Researcher: The target is a DUF3006 domain-containing protein from Bacillaceae: MNKYRLDRFEGTFAILVHEEAGGNELPVLKERLVASAKPGDILIIDFDSMGSLKHVEILPEVKKMENA

The starting nanobody, numbered sequentially, is: QVQLVESGGGSVQAGGSLRLSCAASGQTSSIAAYGWFRQAPGKEREGVAALMIVDGGRYYADSVKGRFTVSLDNAKNTVYLQMNSLKPEDTALYYCAAATVFPGYLMQEEGYDYWGQGTQVTVSA

The two are predicted to dock like this:
């Protein structure tokens, strides 16, 4: 329930997609995310019991082995 | 534009229950979160409960946990606050609010773009 895909930036907003909840979108102020987040990243986002943003982390991806 | 209209306030004895309603109209598809706030005489307005639309997450101030429940009827675009086991300390003007962007907090009034007129709840000892 706390995994979001960063879909795109729209001005000062980042549009996150909650794929486990039917692909619903959540616009968030870009400044609330880690600076290195980019479209395509999977983010772990934690909220405290009062709904404040507690933690944002980029989930490491398992890269394909590139046949170079 | 979003308009919010609260109803369901009134007077009740301690231990009683009330259900507040907040009918949303206009561009409701743009709403990212709903919040319920309250302001008692001589106090600052405080967050009570909130609902995050993206995942249906529900959040509560510690003073109301276990007693209050926030919910949404999507078909009616109506947010409810069920208030059980009411105490005199719950006496306040209750406001519904809506935010179109998640600002990082749900219990801070600065993040909410739209507000209702408020509905009075009075709990007598």
């Amino acid at each position: 329930m706390n995994k979001y895909r960063l879909d795109r930036f729209e001005g000062t907003f980042a549009i996150l997609v909650h794929e486990e909840a039917g692909g619903n979108e959540l616009p968030v102020l870009k400044e609330r995310l880690v600076a290195s987040a980019k479209p395509g990243d999977i983010l772990i986002i934690d909220f405290d019991s009062m709904g404040s943003l507690k933690h944002v982390e980029i989930l490491p991806e398992v890269k394909k082995m590139e046949n170079a | 534009q979003v308009q919010l209209v609260e109803s369901g306030g009134g007077s009740v004895q301690a231990g009683g229950s009330l259900r507040l309603s907040c009918a949303a109209s206009g561009q409701t598809s743009s709403i990212a979160a709903y919040g319920w706030f309250r302001q008692a005489p001589g106090k600052e307005r405080e967050g009570v409960a909130a609902l995050m639309i993206v995942d249906g997450g529900r959040y509560y101030a510690d003073s109301v946990k276990g007693r209050f429940t926030v919910s949404l009827d999507n078909a009616k675009n109506t947010v409810y606050l069920q208030m059980n086991s009411l105490k005199p300390e719950d006496t306040a003007l209750y406001y519904c609010a809506a935010a179109t962007v998640f600002p990082g907090y749900l219990m801070q009034e600065e993040g909410y773009d739209y507000w209702g007129q408020g509905t009075q709840v009075t709990v007598s000892a």

Modeller: All structures and outcomes here are predictions; no binder has been made or tested.

Researcher: The first round is T100K+P103K. Binder T100 grazes target P27, and P103 has a backbone hydrogen bond to target R32. What happens?

Modeller: The pair is far superior by the score and becomes the reference. K100 still only grazes, while K103 packs against target L29, and binder K65 loses its bond to target S49. Lysine's hydrocarbon stem may help cover that leucine, though neither swap is isolated.

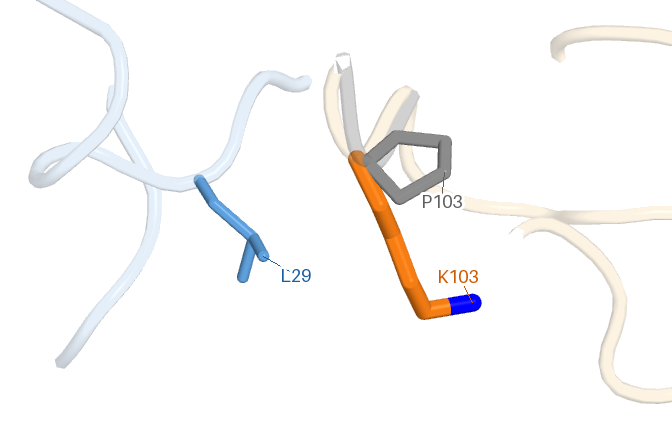
P103K beside target L29, with the old side chain gray, the new orange and the target blue. The close-ups each come from a single predicted structure, whose polar contacts are dashed; some don't hold up in repeat predictions, and the text doesn't count them.

Researcher: And F102Y+Y105F+L106P? F102 contacts target L26, V28, F47 and L53, pairing backbones with P27 and L29. Binder Y105 skims target S52, and L106 meets target G51.

Modeller: Far inferior by the score, with no reliable placement on the target. Proline may distort CDR3, but the cause is unresolved.

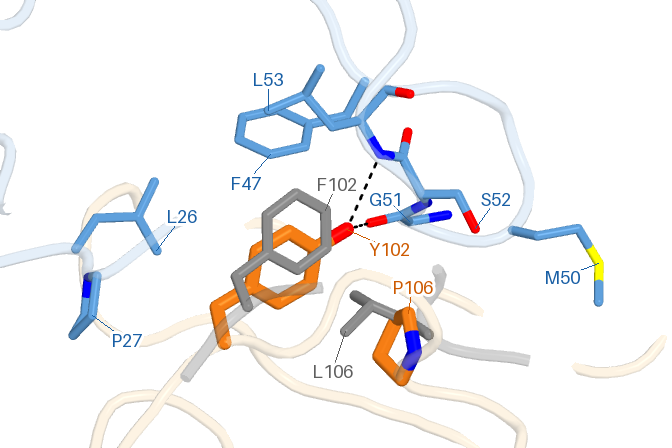
F102Y+L106P near target L26, F47, G51 and L53.

Researcher: What about D55G+K103L? D55 lightly touches target Y4 and H18; K103 rests on target L29.

Modeller: By the score, it is far inferior. L103 keeps that contact and adds a backbone bond to target R32. However, binder V101 leaves target V28 and L29, and binder V54 loses its bond to target N24, possibly outweighing the gains.

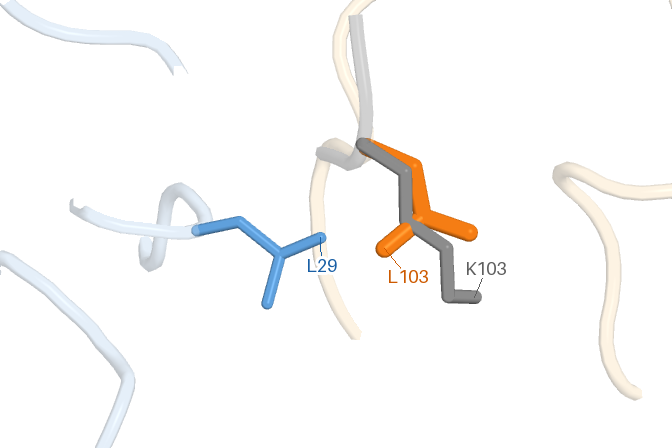
K103L beside target L29.

Researcher: F102V+Y105N replaces the ring among target L26, V28, F47 and L53, plus the tyrosine skimming target S52.

Modeller: That is far inferior by the score, and no dependable complex emerges. Valine is probably too short for this hydrophobic patch, although the asparagine could contribute.

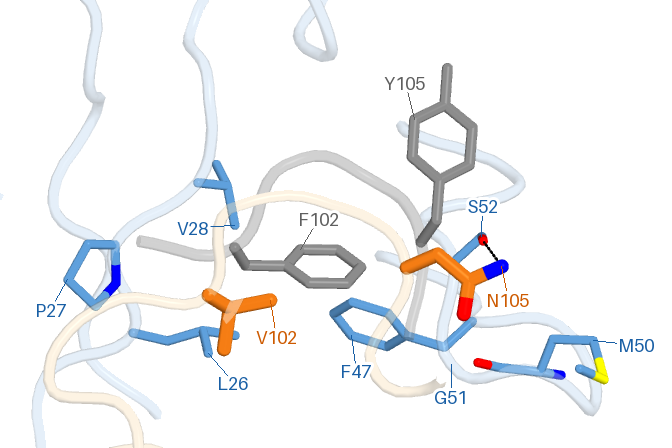
F102V+Y105N near target L26, V28, F47 and S52.

Researcher: How does Y59F+V101L fare? Y59 lies against target F47, M50 and G51, and V101 against target F13, P27, V28 and L29.

Modeller: It comes out far inferior by the score. Both positions keep their partners, so the contacts leave the drop unexplained.

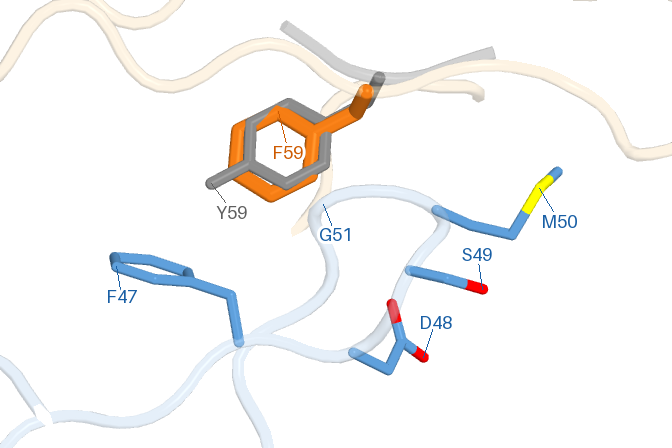
Y59F beside target F47, M50 and G51.

Researcher: Take A32I+D55G+F102Y. A32 brushes target L26 and P27, D55 brushes target Y4 and H18, and F102 occupies the hydrophobic patch.

Modeller: This is superior by the score and becomes the reference. I32 packs against target L26, and G55 makes a backbone bond to target N2. Y102 retains most of the ring's packing and hydrogen bonds to the target backbone at G51 and L53. Its hydroxyl plausibly satisfies polar groups at the patch's edge. Both D55G and F102Y also appear in losing combinations, so context seems to matter.

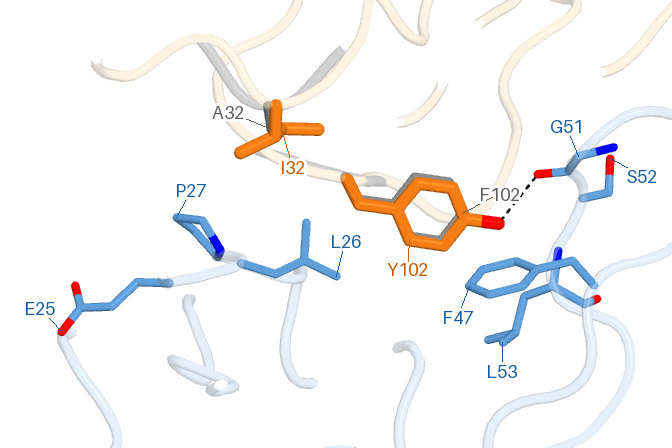
F102Y+A32I near target L26, F47, G51 and L53.

Researcher: What of I53L+K103L+Q108R? Binder I53 and Q108 have no persistent contacts. K103 touches target L29 and now has a backbone bond to target R32.

Modeller: Superior by the score, so all three carry forward. L103 keeps both interactions, while binder L53 and R108 stay off the target. Leucine may suit its nonpolar neighbor, but K103L loses in the earlier pair, and the contacts do not explain this gain.

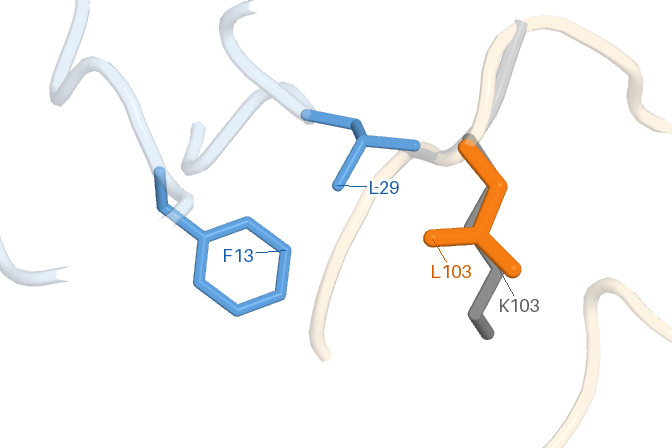
K103L near target F13 and L29.

Researcher: Consider V54G+G55L. V54 packs along target N24, E25 and L26, with a backbone bond to target Y4. G55 grazes target N2, Y4, H18 and A21.

Modeller: The result is inferior by the score. G54 makes only faint contact, while L55 reaches target H18, E20 and A21, and binder G56 loses its bond to target N2. The new packing apparently cannot replace what is lost.

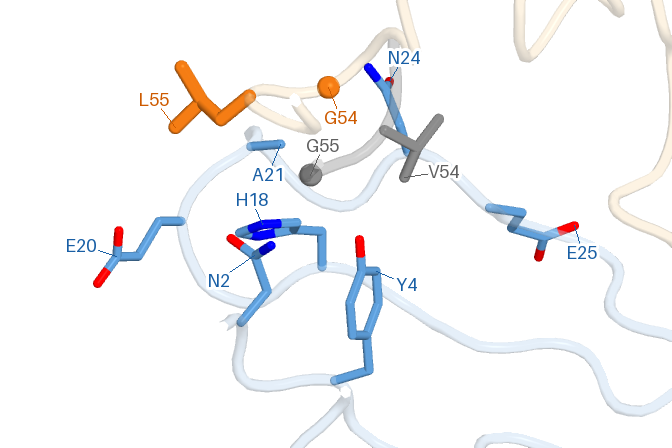
V54G+G55L near target Y4, H18, A21 and N24.

Researcher: And G55E+G56Y, replacing that lightly engaged glycine and its neighbor, whose backbone bonds to target N2?

Modeller: By the score, it is inferior to the reference. E55 hydrogen bonds to target H18, but Y56 finds no lasting partner, and binder V54 loses its bond to target Y4. Larger residues may disturb this glycine-rich turn.

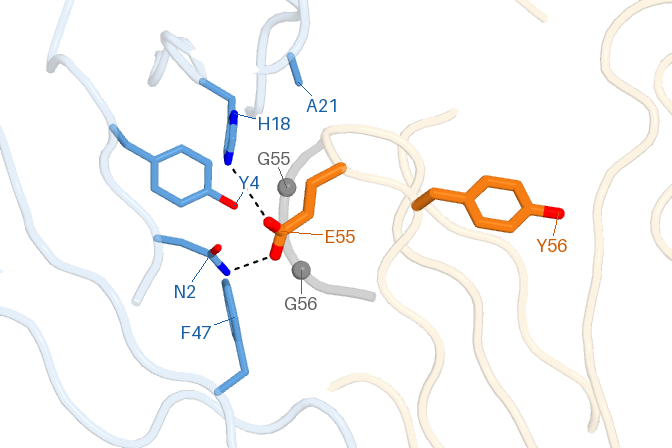
G55E+G56Y near target N2, Y4 and H18.

Researcher: In G56A+V101T+L103Y, G56 starts out bonded to target N2, V101 against target F13 and P27, and L103 against target L29.

Modeller: The trio proves far inferior by the score. A56 trades its bond for packing on target F47, while T101 and Y103 keep their partners. The lost bond, or threonine's hydroxyl in nonpolar surroundings, could be responsible.

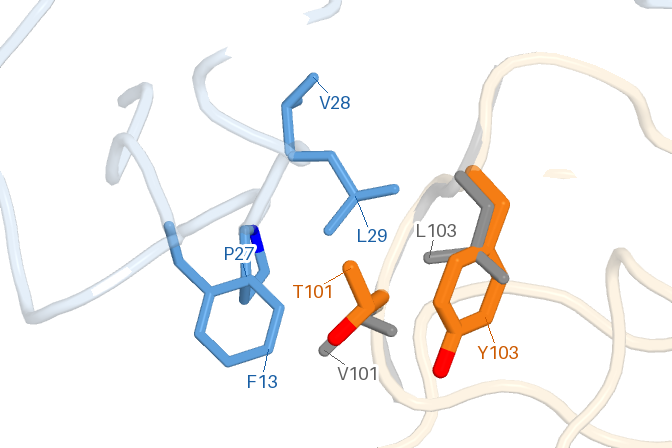
V101T+L103Y near target F13, P27, V28 and L29.

Researcher: What does G56R+G104D+Y105R do? G56 bonds to target N2, G104 pairs backbones with target L53, and Y105 rests on target S52.

Modeller: It is far inferior by the score. D104 forms a salt bridge with target R32, but R105 brings a positive charge near that same arginine. R56 has no stable contact, and binder Y102 loses its backbone bond to target L29. Repulsion and disturbed backbone pairing may outweigh the bridge.

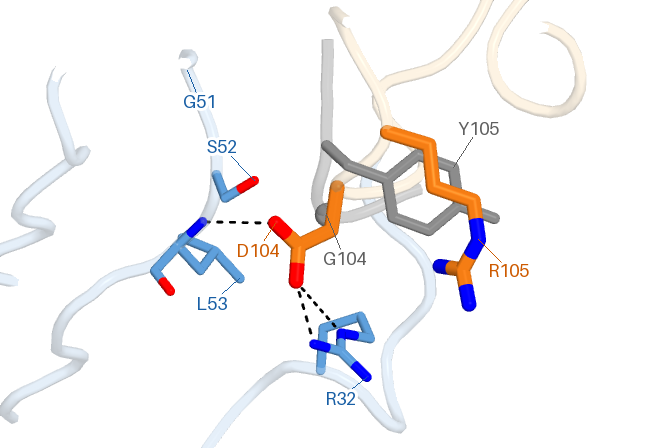
G104D+Y105R near target R32, S52 and L53.

Researcher: How about Y59L+L103P? Y59 spans target F47, S49, M50 and G51; L103 engages target L29 and R32.

Modeller: Far inferior by the score, without a trustworthy pose. The starting design accommodates P103, so I suspect the loss of Y59's broad ring, though proline may behave differently here.

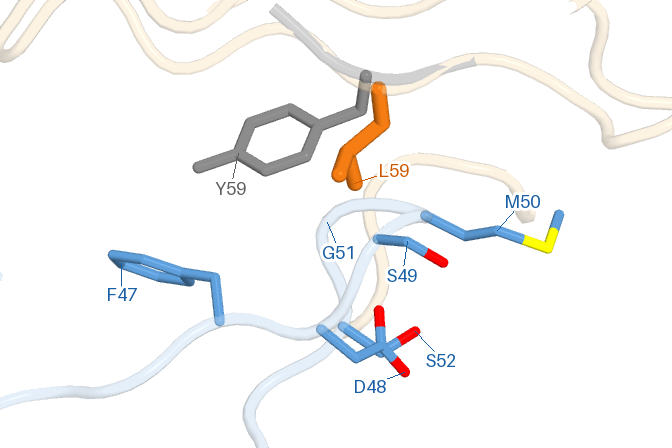
Y59L, overlaid on the earlier design's pose, near target F47, S49, M50 and G51.

Researcher: I32L+V54M+V101I changes binder residues touching target L26, target N24 through L26, and target F13 and P27, respectively.

Modeller: By the score this is far inferior, and the binder's placement is uncertain. All three remain hydrophobic, suggesting that shape matters at one or more of these sites.

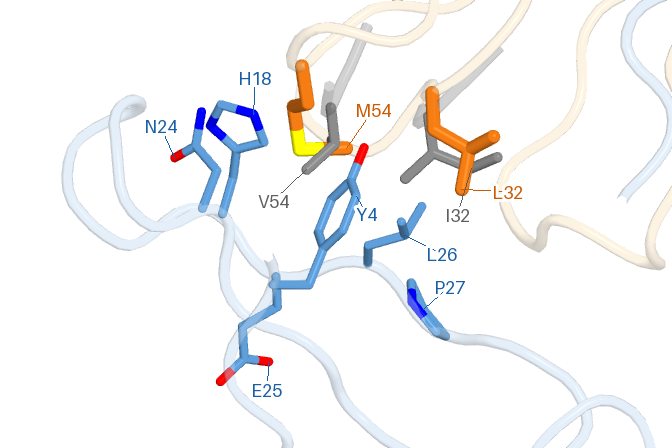
V54M+I32L near target Y4, N24 and L26.

Researcher: And I32A+G55D+Y102F? I32 meets target L26, G55 skims target N2 and Y4, and Y102 bonds to target G51 and L53.

Modeller: That reversal is far inferior by the score. D55 gains hydrogen bonds to target N2 and Y4, but A32 hardly reaches target L26. F102 lacks the hydroxyl's bonds and loses backbone pairing with target L29. This supports the earlier trio as a group.

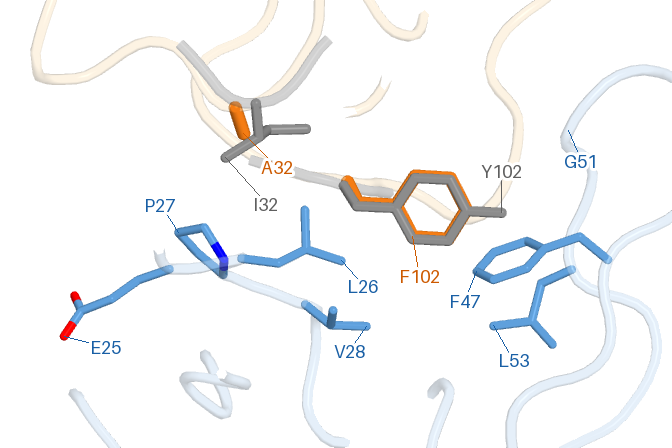
Y102F+I32A near target L26, F47, G51 and L53.

Researcher: What follows from I32Y+G56H+Y105V? The old residues contact target L26, N2 and S52, in that order.

Modeller: A design far inferior by the score. Y32 covers target L26 and P27, but H56 loses its hold and V105 only brushes the target. Backbone bonds to target Y4 and L29 also vanish, perhaps because both loops shift.

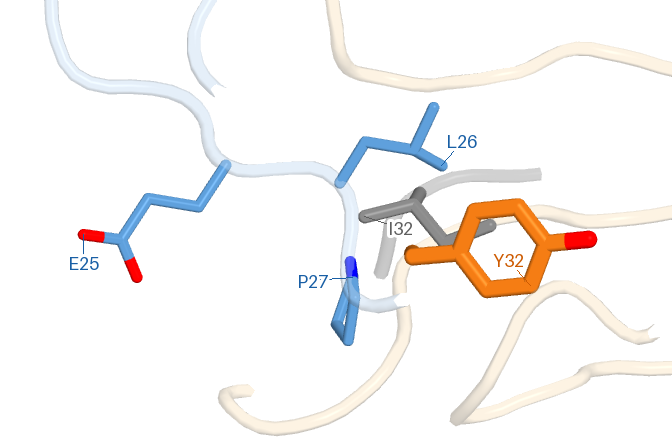
I32Y beside target E25, L26 and P27.

Researcher: And G55A+Y105V+M107Q? G55 grazes target N2, Y4 and H18, Y105 lies on target S52, and M107 on target M50.

Modeller: It ranks far inferior by the score. A55 and V105 make slight contact, Q107 still meets target M50, and binder G56 loses its bond to target N2. A stiffer turn, the missing ring or a polar group beside methionine could each contribute.

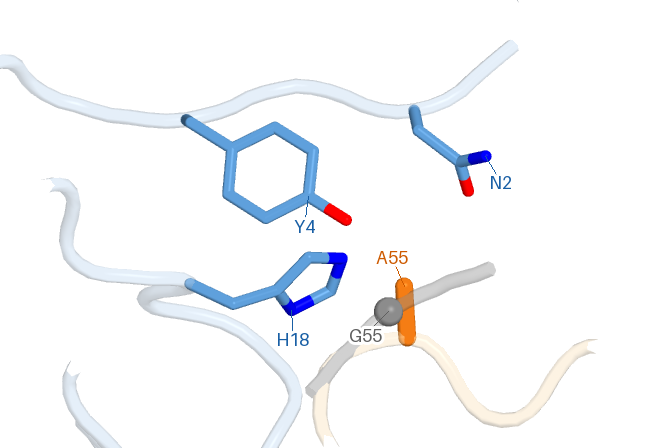
G55A near target N2, Y4 and H18.

Researcher: Which design is best overall?

Modeller: The reference from round seven, carrying A32I+I53L+D55G+T100K+F102Y+P103L+Q108R. It is far superior to the start by the score, with a confidently predicted interface: QVQLVESGGGSVQAGGSLRLSCAASGQTSSIIAYGWFRQAPGKEREGVAALMLVGGGRYYADSVKGRFTVSLDNAKNTVYLQMNSLKPEDTALYYCAAAKVYLGYLMREEGYDYWGQGTQVTVSA

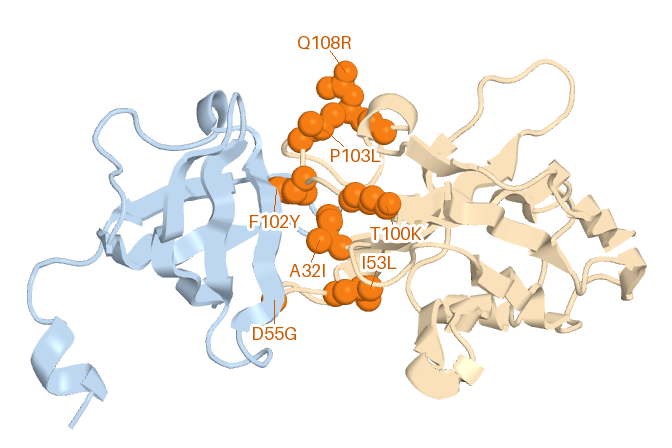
The final complex, with the target pale blue, the binder pale orange and side chains that differ from the start as orange spheres.

Researcher: What does this target want from a binder?

Modeller: The predictions favor a CDR3 that pairs with the target's backbone: Y102 with target P27 and L29, and G104 with target L53. Tyrosine at 102 offers both a ring for target V28 and F47 and a hydroxyl for nearby backbone groups.

Around it, they favor branched hydrophobic side chains: I32 and V54 on target L26, V101 on target F13 and P27, and L103 on target L29. Binder Y59, Y105, L106 and M107 supply aromatic and nonpolar cover from target F47 to S52, while glycines at binder 55 and 56 appear to suit the turn beside target N2.

Since every round combines swaps, individual preferences remain inferences. The predictions disfavor combinations that enlarge those glycines, remove the binder's rings at 59, 102 or 105, put proline at 106, or place positive charge beside target R32. Even conservative replacements of binder V101 appear only in inferior designs.